User: The target is an HU family DNA-binding protein from Spirochaetota.
Target sequence: MTKHEIIDQITRQSGLKRREISYIVDSFLGGVLNSLDGDDKVEIRGFGVFYRTVRKSRTLYSPIAKRSLDIPARSVVLFKASKSTEREIQ
Starting binder: MSPMFKKLIRPAKLLARLFKSIKKRNADTFTKKLLLAMVEVQESALDSYQKKNGDDSPILKELKKETKELKKEVEKLIKKDQ

Structure prediction before any mutation:
């Protein structure tokens, strides 16, 4: 299910303009990222938690450039799904 | 009023309009849960804005109060589906 399909479903069920639903959905996604910039985690009950962590720097050899490349430390966004989302495989 | 703060007002108004329409049309539980998730993230965004800027303005307090009340109303609406 894509972002487009989610927006379509909310539009059909609400009767608001699709442009307004798209704006709310985009604001939701932007809100997650903005909250994480403040060192906050973002918890959605029954779904999971968005959080940031640090990937440490490393050095890699580039076969194309034929030299070592330094990859700086970086902050990444991760997601941990709530246990309530688990399903048995059958 | 900062440009970031203005970006928080419009979603709050649209979420309130979305709630009224979802309730009136008795949308499915999936859509109600999506609304709840969006309201929770909006609440988190308002808290983060206040913390970062030390903003204690009456407009921000009103927006946070309205968002918390909206969250409670959406939770109540979802509970009726159970």
């Amino acid at each position: 299910m894509t972002k487009h399909e989610i927006i379509d479903q909310i539009t059909r069920q609400s009767g608001l303009k699709r442009r307004e639903i798209s704006y709310i959905v985009d604001s939701f996604l932007g809100g997650v990222l903005n909250s994480l910039d403040g060192d906050d985690k973002v918890e959605i009950r029954g779904f999971g938690v968005f959080y940031r962590t640090v990937r440490k720097s490393r050095t890699l050899y580039s076969p194309i450039a034929k030299r070592s490349l330094d990859i700086p430390a970086r902050s990444v966004v991760l997601f941990k799904a709530s246990k309530s989302t688990e399903r048995e495989i059958q | 009023m900062s440009p970031m703060f203005k970006k928080l007002i419009r979603p709050a108004k649209l979420l309130a309009r979305l709630f009224k329409s979802i309730k009136k049309r008795n949308a499915d539980t999936f859509t109600k849960k999506l609304l709840l998730a969006m309201v929770e993230v909006q609440e988190s965004a308002l808290d983060s804005y206040q913390k970062k800027n030390g903003d204690d303005s009456p407009i921000l307090k009103e927006l946070k109060k309205e968002t918390k009340e909206l969250k409670k109303e959406v939770e109540k609406l979802i509970k009726k589906d159970q």

Model: All structures and binding outcomes here come from computational prediction, not measurement.

User: Rank the binder edits R25→E/A37→I/A45→L against the starting design: which is predicted to bind more strongly?

Model: Neither; they look equivalent, so the start is kept. Binder R25 hydrogen-bonds to the backbone of target R12 and Q13, which glutamate cannot do. I37 trades target I44 for F47, and L45 packs against target G31. Gains and losses may cancel.

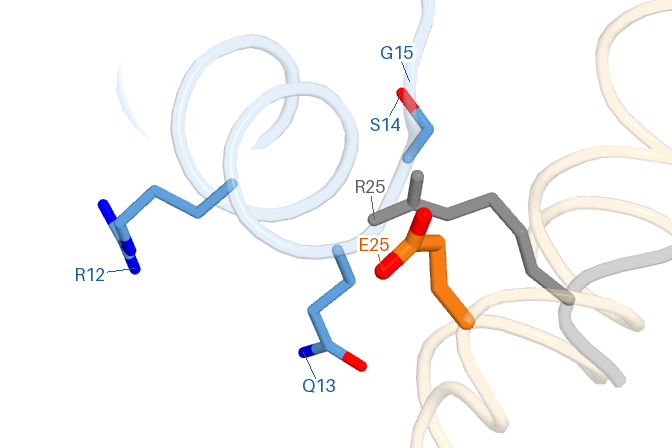
R25→E near target R12, Q13 and S14, with the old side chain gray, the new one orange and target residues blue. In every panel, a dashed line is a polar contact in that particular model; the discussion ignores those that don't recur across predictions.

User: Is predicted binding lost with M38→I?

Model: Yes, it declines sharply, and the model cannot place the binder reliably. M38, in the binder's second helix, rests against target I24 and F28. Isoleucine is also hydrophobic, but its shorter, branched shape probably fits less well.

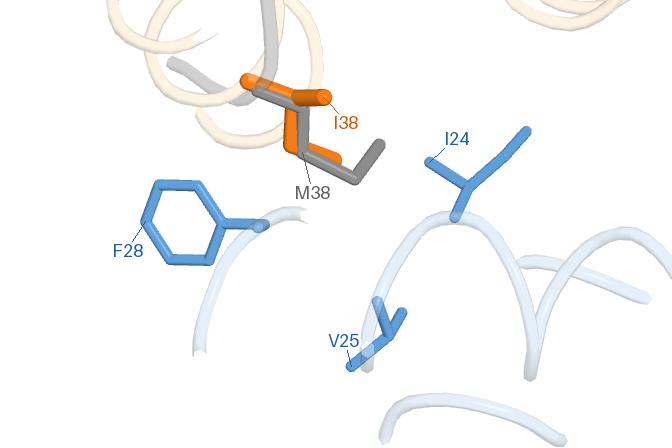
M38→I beside target I24, V25 and F28.

User: True or false: T31→D would boost the binder's modelled affinity.

Model: False; predicted affinity drops steeply, with no dependable binding arrangement. Binder T31 both hydrogen-bonds to target Q13 and packs against it. Aspartate lacks threonine's hydroxyl and methyl, and may bury a charge there.

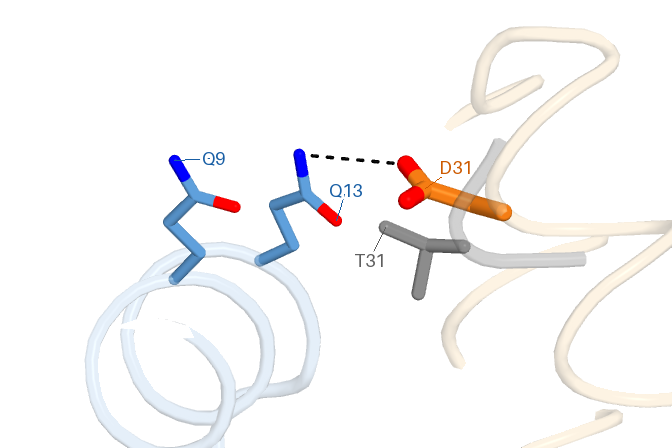
T31→D near target Q9 and Q13.

User: Is the I22→N variant a stronger predicted binder than the best design so far?

Model: No, it is predicted to be weaker. I22, in the binder's first helix, has no consistent target contact, and asparagine only grazes target Q13. However, binder A27 and D28 stop packing against Q13, suggesting that I22 helps position their loop.

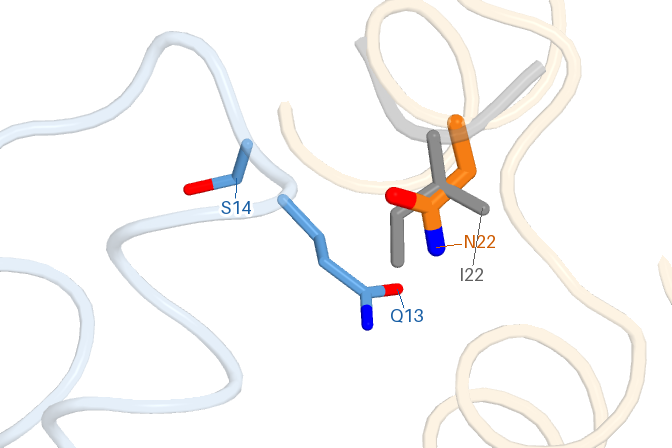
I22→N near target Q13 and S14.

User: How does S21→A rank against the best design so far?

Model: The variant appears stronger in the prediction and becomes the best design so far. Binder S21 hydrogen-bonds to the backbone of target S14. Alanine gives up that bond, stays against S14 and adds contact with target L16. A small, nonpolar, helix-favoring residue seems to suit this spot.

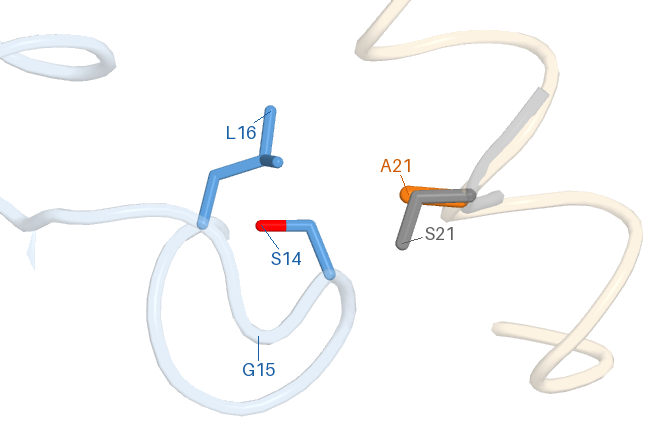
S21→A beside target S14, G15 and L16.

User: Is binding expected to be lost with L15→S/L18→K/M38→K?

Model: Yes, predicted binding falls heavily, and no reliable complex emerges. All the original residues touch target I24, with L18 also meeting I10 and L16, and M38 meeting V25 and F28. Polar and charged replacements probably suit this oily surface poorly, though no single edit can be blamed.

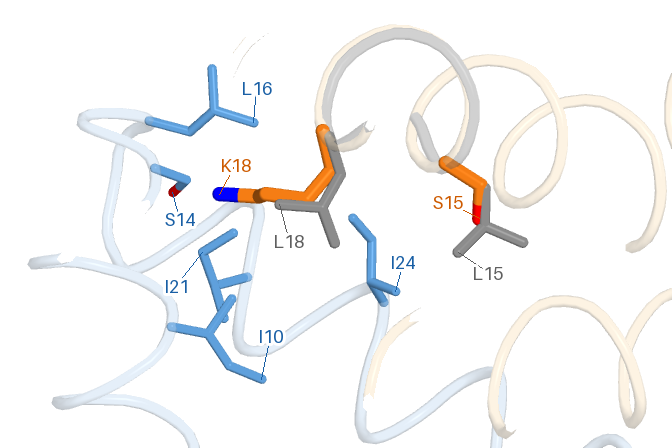
L18→K and L15→S, overlaid on the earlier design's pose, near target I10, L16, I21 and I24.

User: True or false: with A21 in place, M38→I would raise predicted affinity.

Model: False; modelled affinity goes down. Isoleucine keeps target I24 and F28 but misses V25, which methionine reaches. Binder D28 and T31 also lose side-chain hydrogen bonds to target Q13, so the disturbance seems to spread.

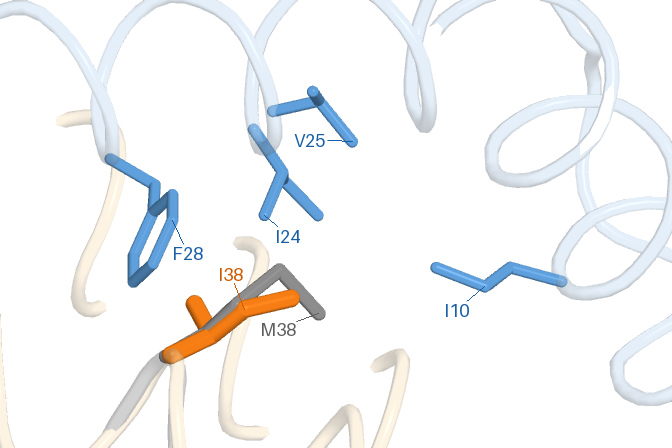
M38→I among target I10, I24, V25 and F28.

User: Is L14→I/R25→N/M38→L predicted to bind more strongly than the best design so far?

Model: No, the model finds it weaker. Binder I14 retains leucine's contacts with target E20, Y23 and I24, and N25 swaps packing on target S14 for a hydrogen bond to Q13's backbone. L38 keeps F28 but loses I24 and V25, while binder P11, L18 and A21 also shed contacts. Looser packing is a plausible cause, but the edits cannot be separated.

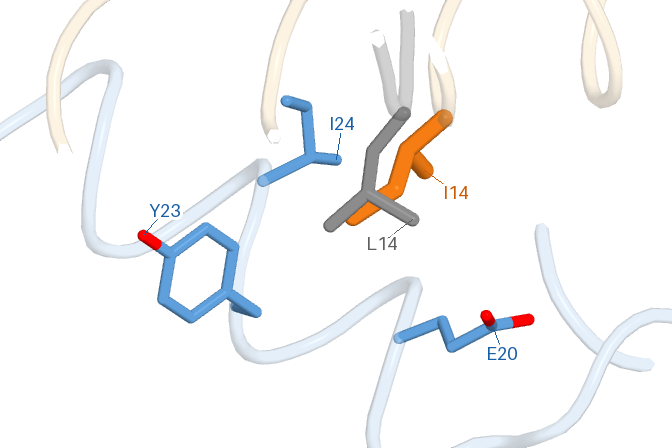
L14→I against target E20, Y23 and I24.

User: Which ranks higher in predicted binding, S44→I or the best design so far?

Model: The variant is predicted to be stronger and is carried forward. Serine at this second-helix position only brushes target S35 and V42, and isoleucine brushes those and E43. Such light contacts do not explain the gain.

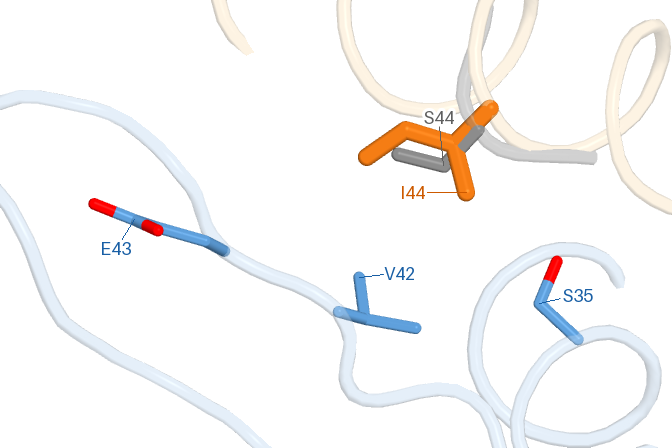
S44→I near target S35, V42 and E43.

User: Does M38→I cost predicted binding in this new background?

Model: Yes, modelled binding declines. Contact with target V25 disappears again, and binder L15 leaves target I24. A new hydrogen bond from binder K52 to the backbone of target N34 apparently cannot compensate.

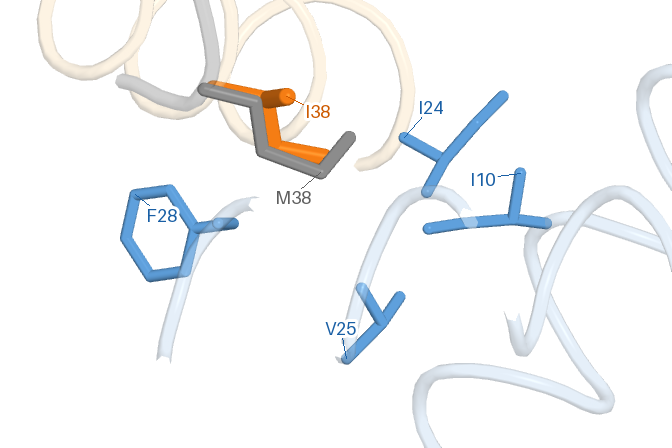
M38→I near target I10, I24, V25 and F28.

User: True or false: A45→S would improve computed affinity.

Model: False; computed affinity stays level, so A45 remains. Alanine skims target S35, serine skims G31 and S35, and binder S48 stops packing against S35. With so little contact, either small residue seems acceptable.

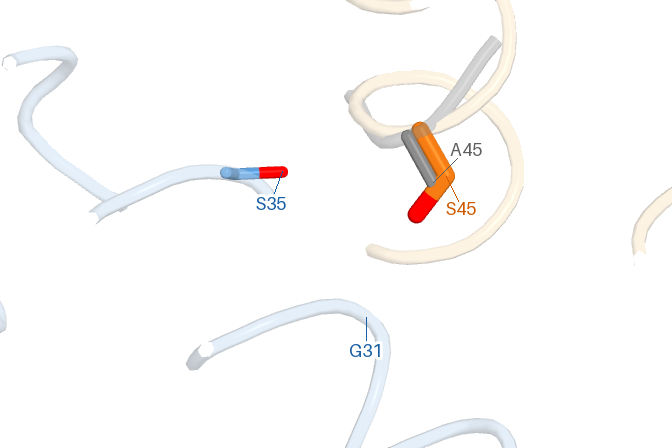
A45→S near target G31 and S35.

User: Is D28→S a stronger predicted binder than the best design so far?

Model: No, it is modelled as equivalent and is not kept. Serine in this binder loop loses aspartate's hydrogen bond to target Q9 and its packing on Q13. It still hydrogen-bonds to Q13 through both backbone and side chain, which may be enough.

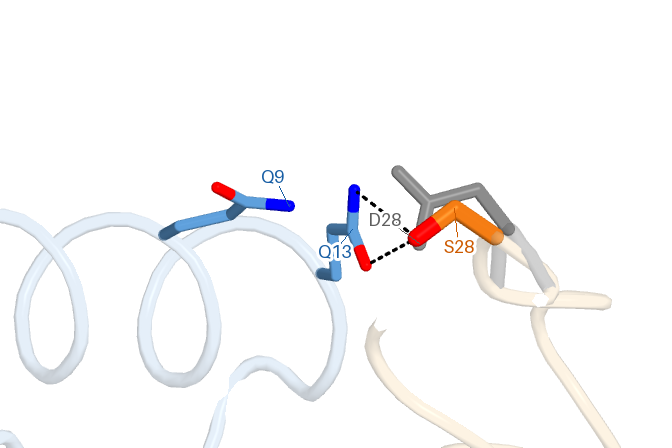
D28→S beside target Q9 and Q13.

User: Rank A12→G against the best design so far: which should bind more strongly?

Model: Neither; the predictions look alike, and A12 stays. Neither residue makes lasting target contact, and the binder's first helix seems to tolerate glycine's flexibility here.

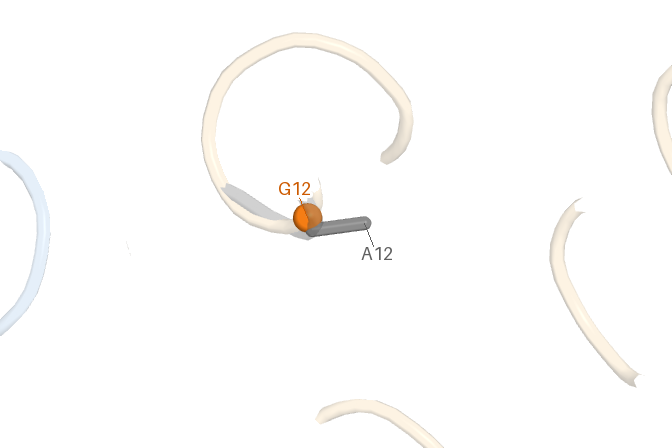
A12→G, with no target residue close enough to draw.

User: Is predicted binding lost with R10→I/D28→S/L60→I?

Model: No, it is preserved in the model, but without a gain the edits are dropped. Binder I10 lies against target Y23 as arginine did, S28 keeps hydrogen bonds to target Q13, and position 60 stays off the interface. Binder R25 gains a hydrogen bond to the backbone of target S14, while S48 loses its packing on S35.

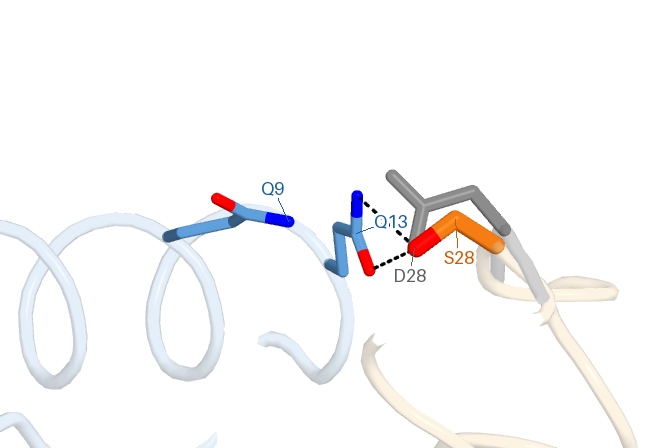
D28→S near target Q9 and Q13.

User: True or false: R10→I/D28→S/E40→Q would boost predicted affinity.

Model: True, predicted affinity goes up, making this the best design so far. Binder I10 and S28 again engage target Y23 and Q13. Where E40 only grazed target I44 and R45, Q40 packs against both and hydrogen-bonds to R45's backbone. Unlike glutamate, glutamine can donate hydrogen bonds as well as accept them. The previous variant hints that E40→Q matters, but it is not tested alone.

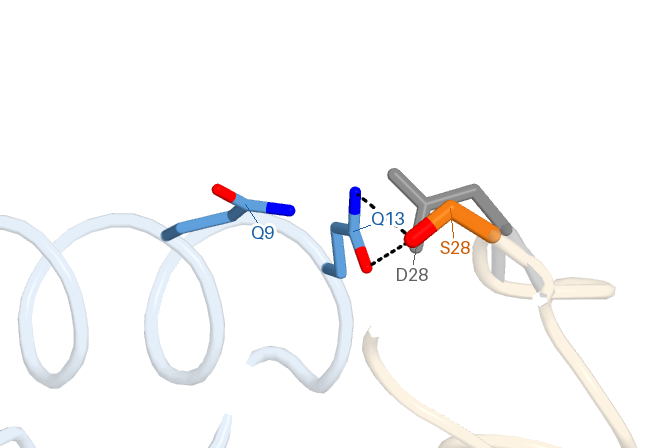
D28→S with target Q9 and Q13.

User: Does M38→I now give a stronger predicted binder than the best design so far?

Model: No, it is computed to be weaker. Isoleucine again misses target V25. Binder I10, P11 and L15 lose contacts with target Y23, S27 and I24 respectively, while binder K7 and L8 gain others, suggesting that the first helix shifts.

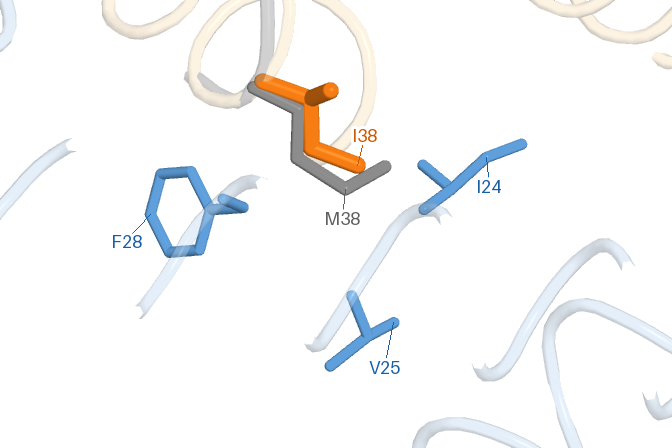
M38→I next to target I24, V25 and F28.

User: How does the binder edit I10→L rank against the best design so far?

Model: They are predicted to be equivalent, so isoleucine stays. Both pack against target Y23, whose ring seems to accept differently shaped neighbors.

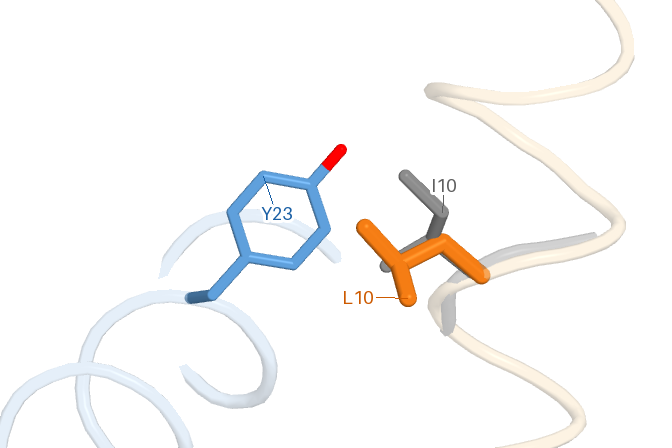
I10→L against target Y23.

User: Is modelled binding lost with L34→T?

Model: No, it holds in the prediction, though the edit is not adopted. L34, in the binder's second helix, packs against target I10, whereas the smaller threonine hardly reaches it. Close packing here seems dispensable.

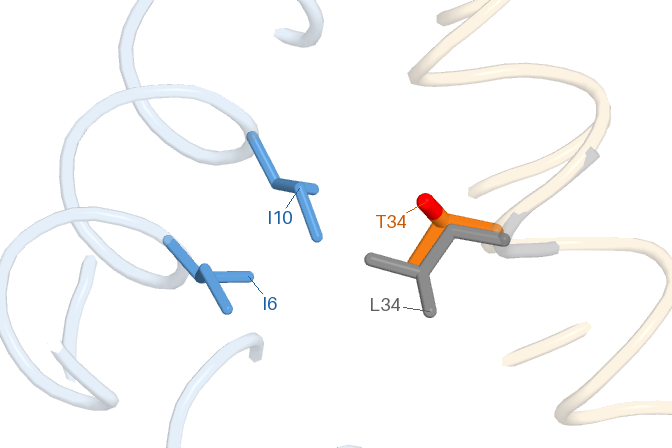
L34→T near target I6 and I10.

User: Which design is best overall, and what does this target want from a binder?

Model: The best carries R10→I/S21→A/D28→S/E40→Q/S44→I. It is predicted to bind far more strongly than the start, with a confidently modelled interface.
Final binder: MSPMFKKLIIPAKLLARLFKAIKKRNASTFTKKLLLAMVQVQEIALDSYQKKNGDDSPILKELKKETKELKKEVEKLIKKDQ

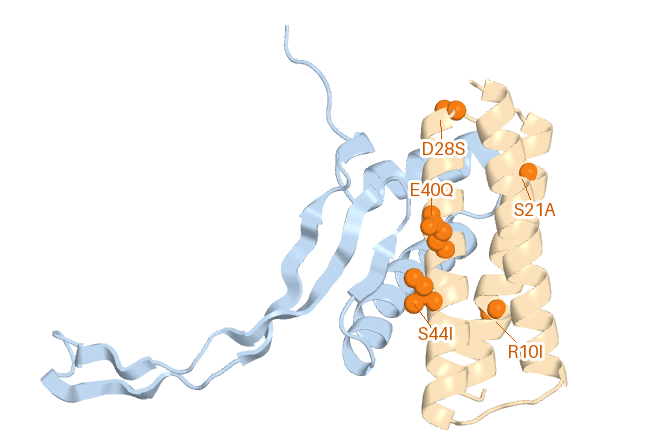
The final complex, with the target pale blue, the binder pale orange and side chains that differ from the start as orange spheres.

The predictions favor a hydrophobic center. Binder L14, L15, L18 and M38 gather around target I24, with M38 extending to V25 and F28, and binder V41 covering F28, G31, V32 and I44. Methionine's long, flexible side chain appears especially suitable at 38.

Around that center, they favor hydrogen bonds to target Q13 from binder T31 and either serine or aspartate at 28, with I22 probably supporting the loop. Alanine is preferred to serine at binder position 21, and isoleucine to serine at 44. Glutamine at 40, bonding to the backbone of target R45, looks useful, although its effect is not isolated. Salt bridges from binder R17 to target E20 and binder E75 to target R45 are modelled but untested. Binder positions 10, 12, 34 and 45 tolerate the replacements tried.

The predictions argue against isoleucine at binder position 38, aspartate at 31, asparagine at 22, and replacing the hydrophobic center with polar or charged side chains.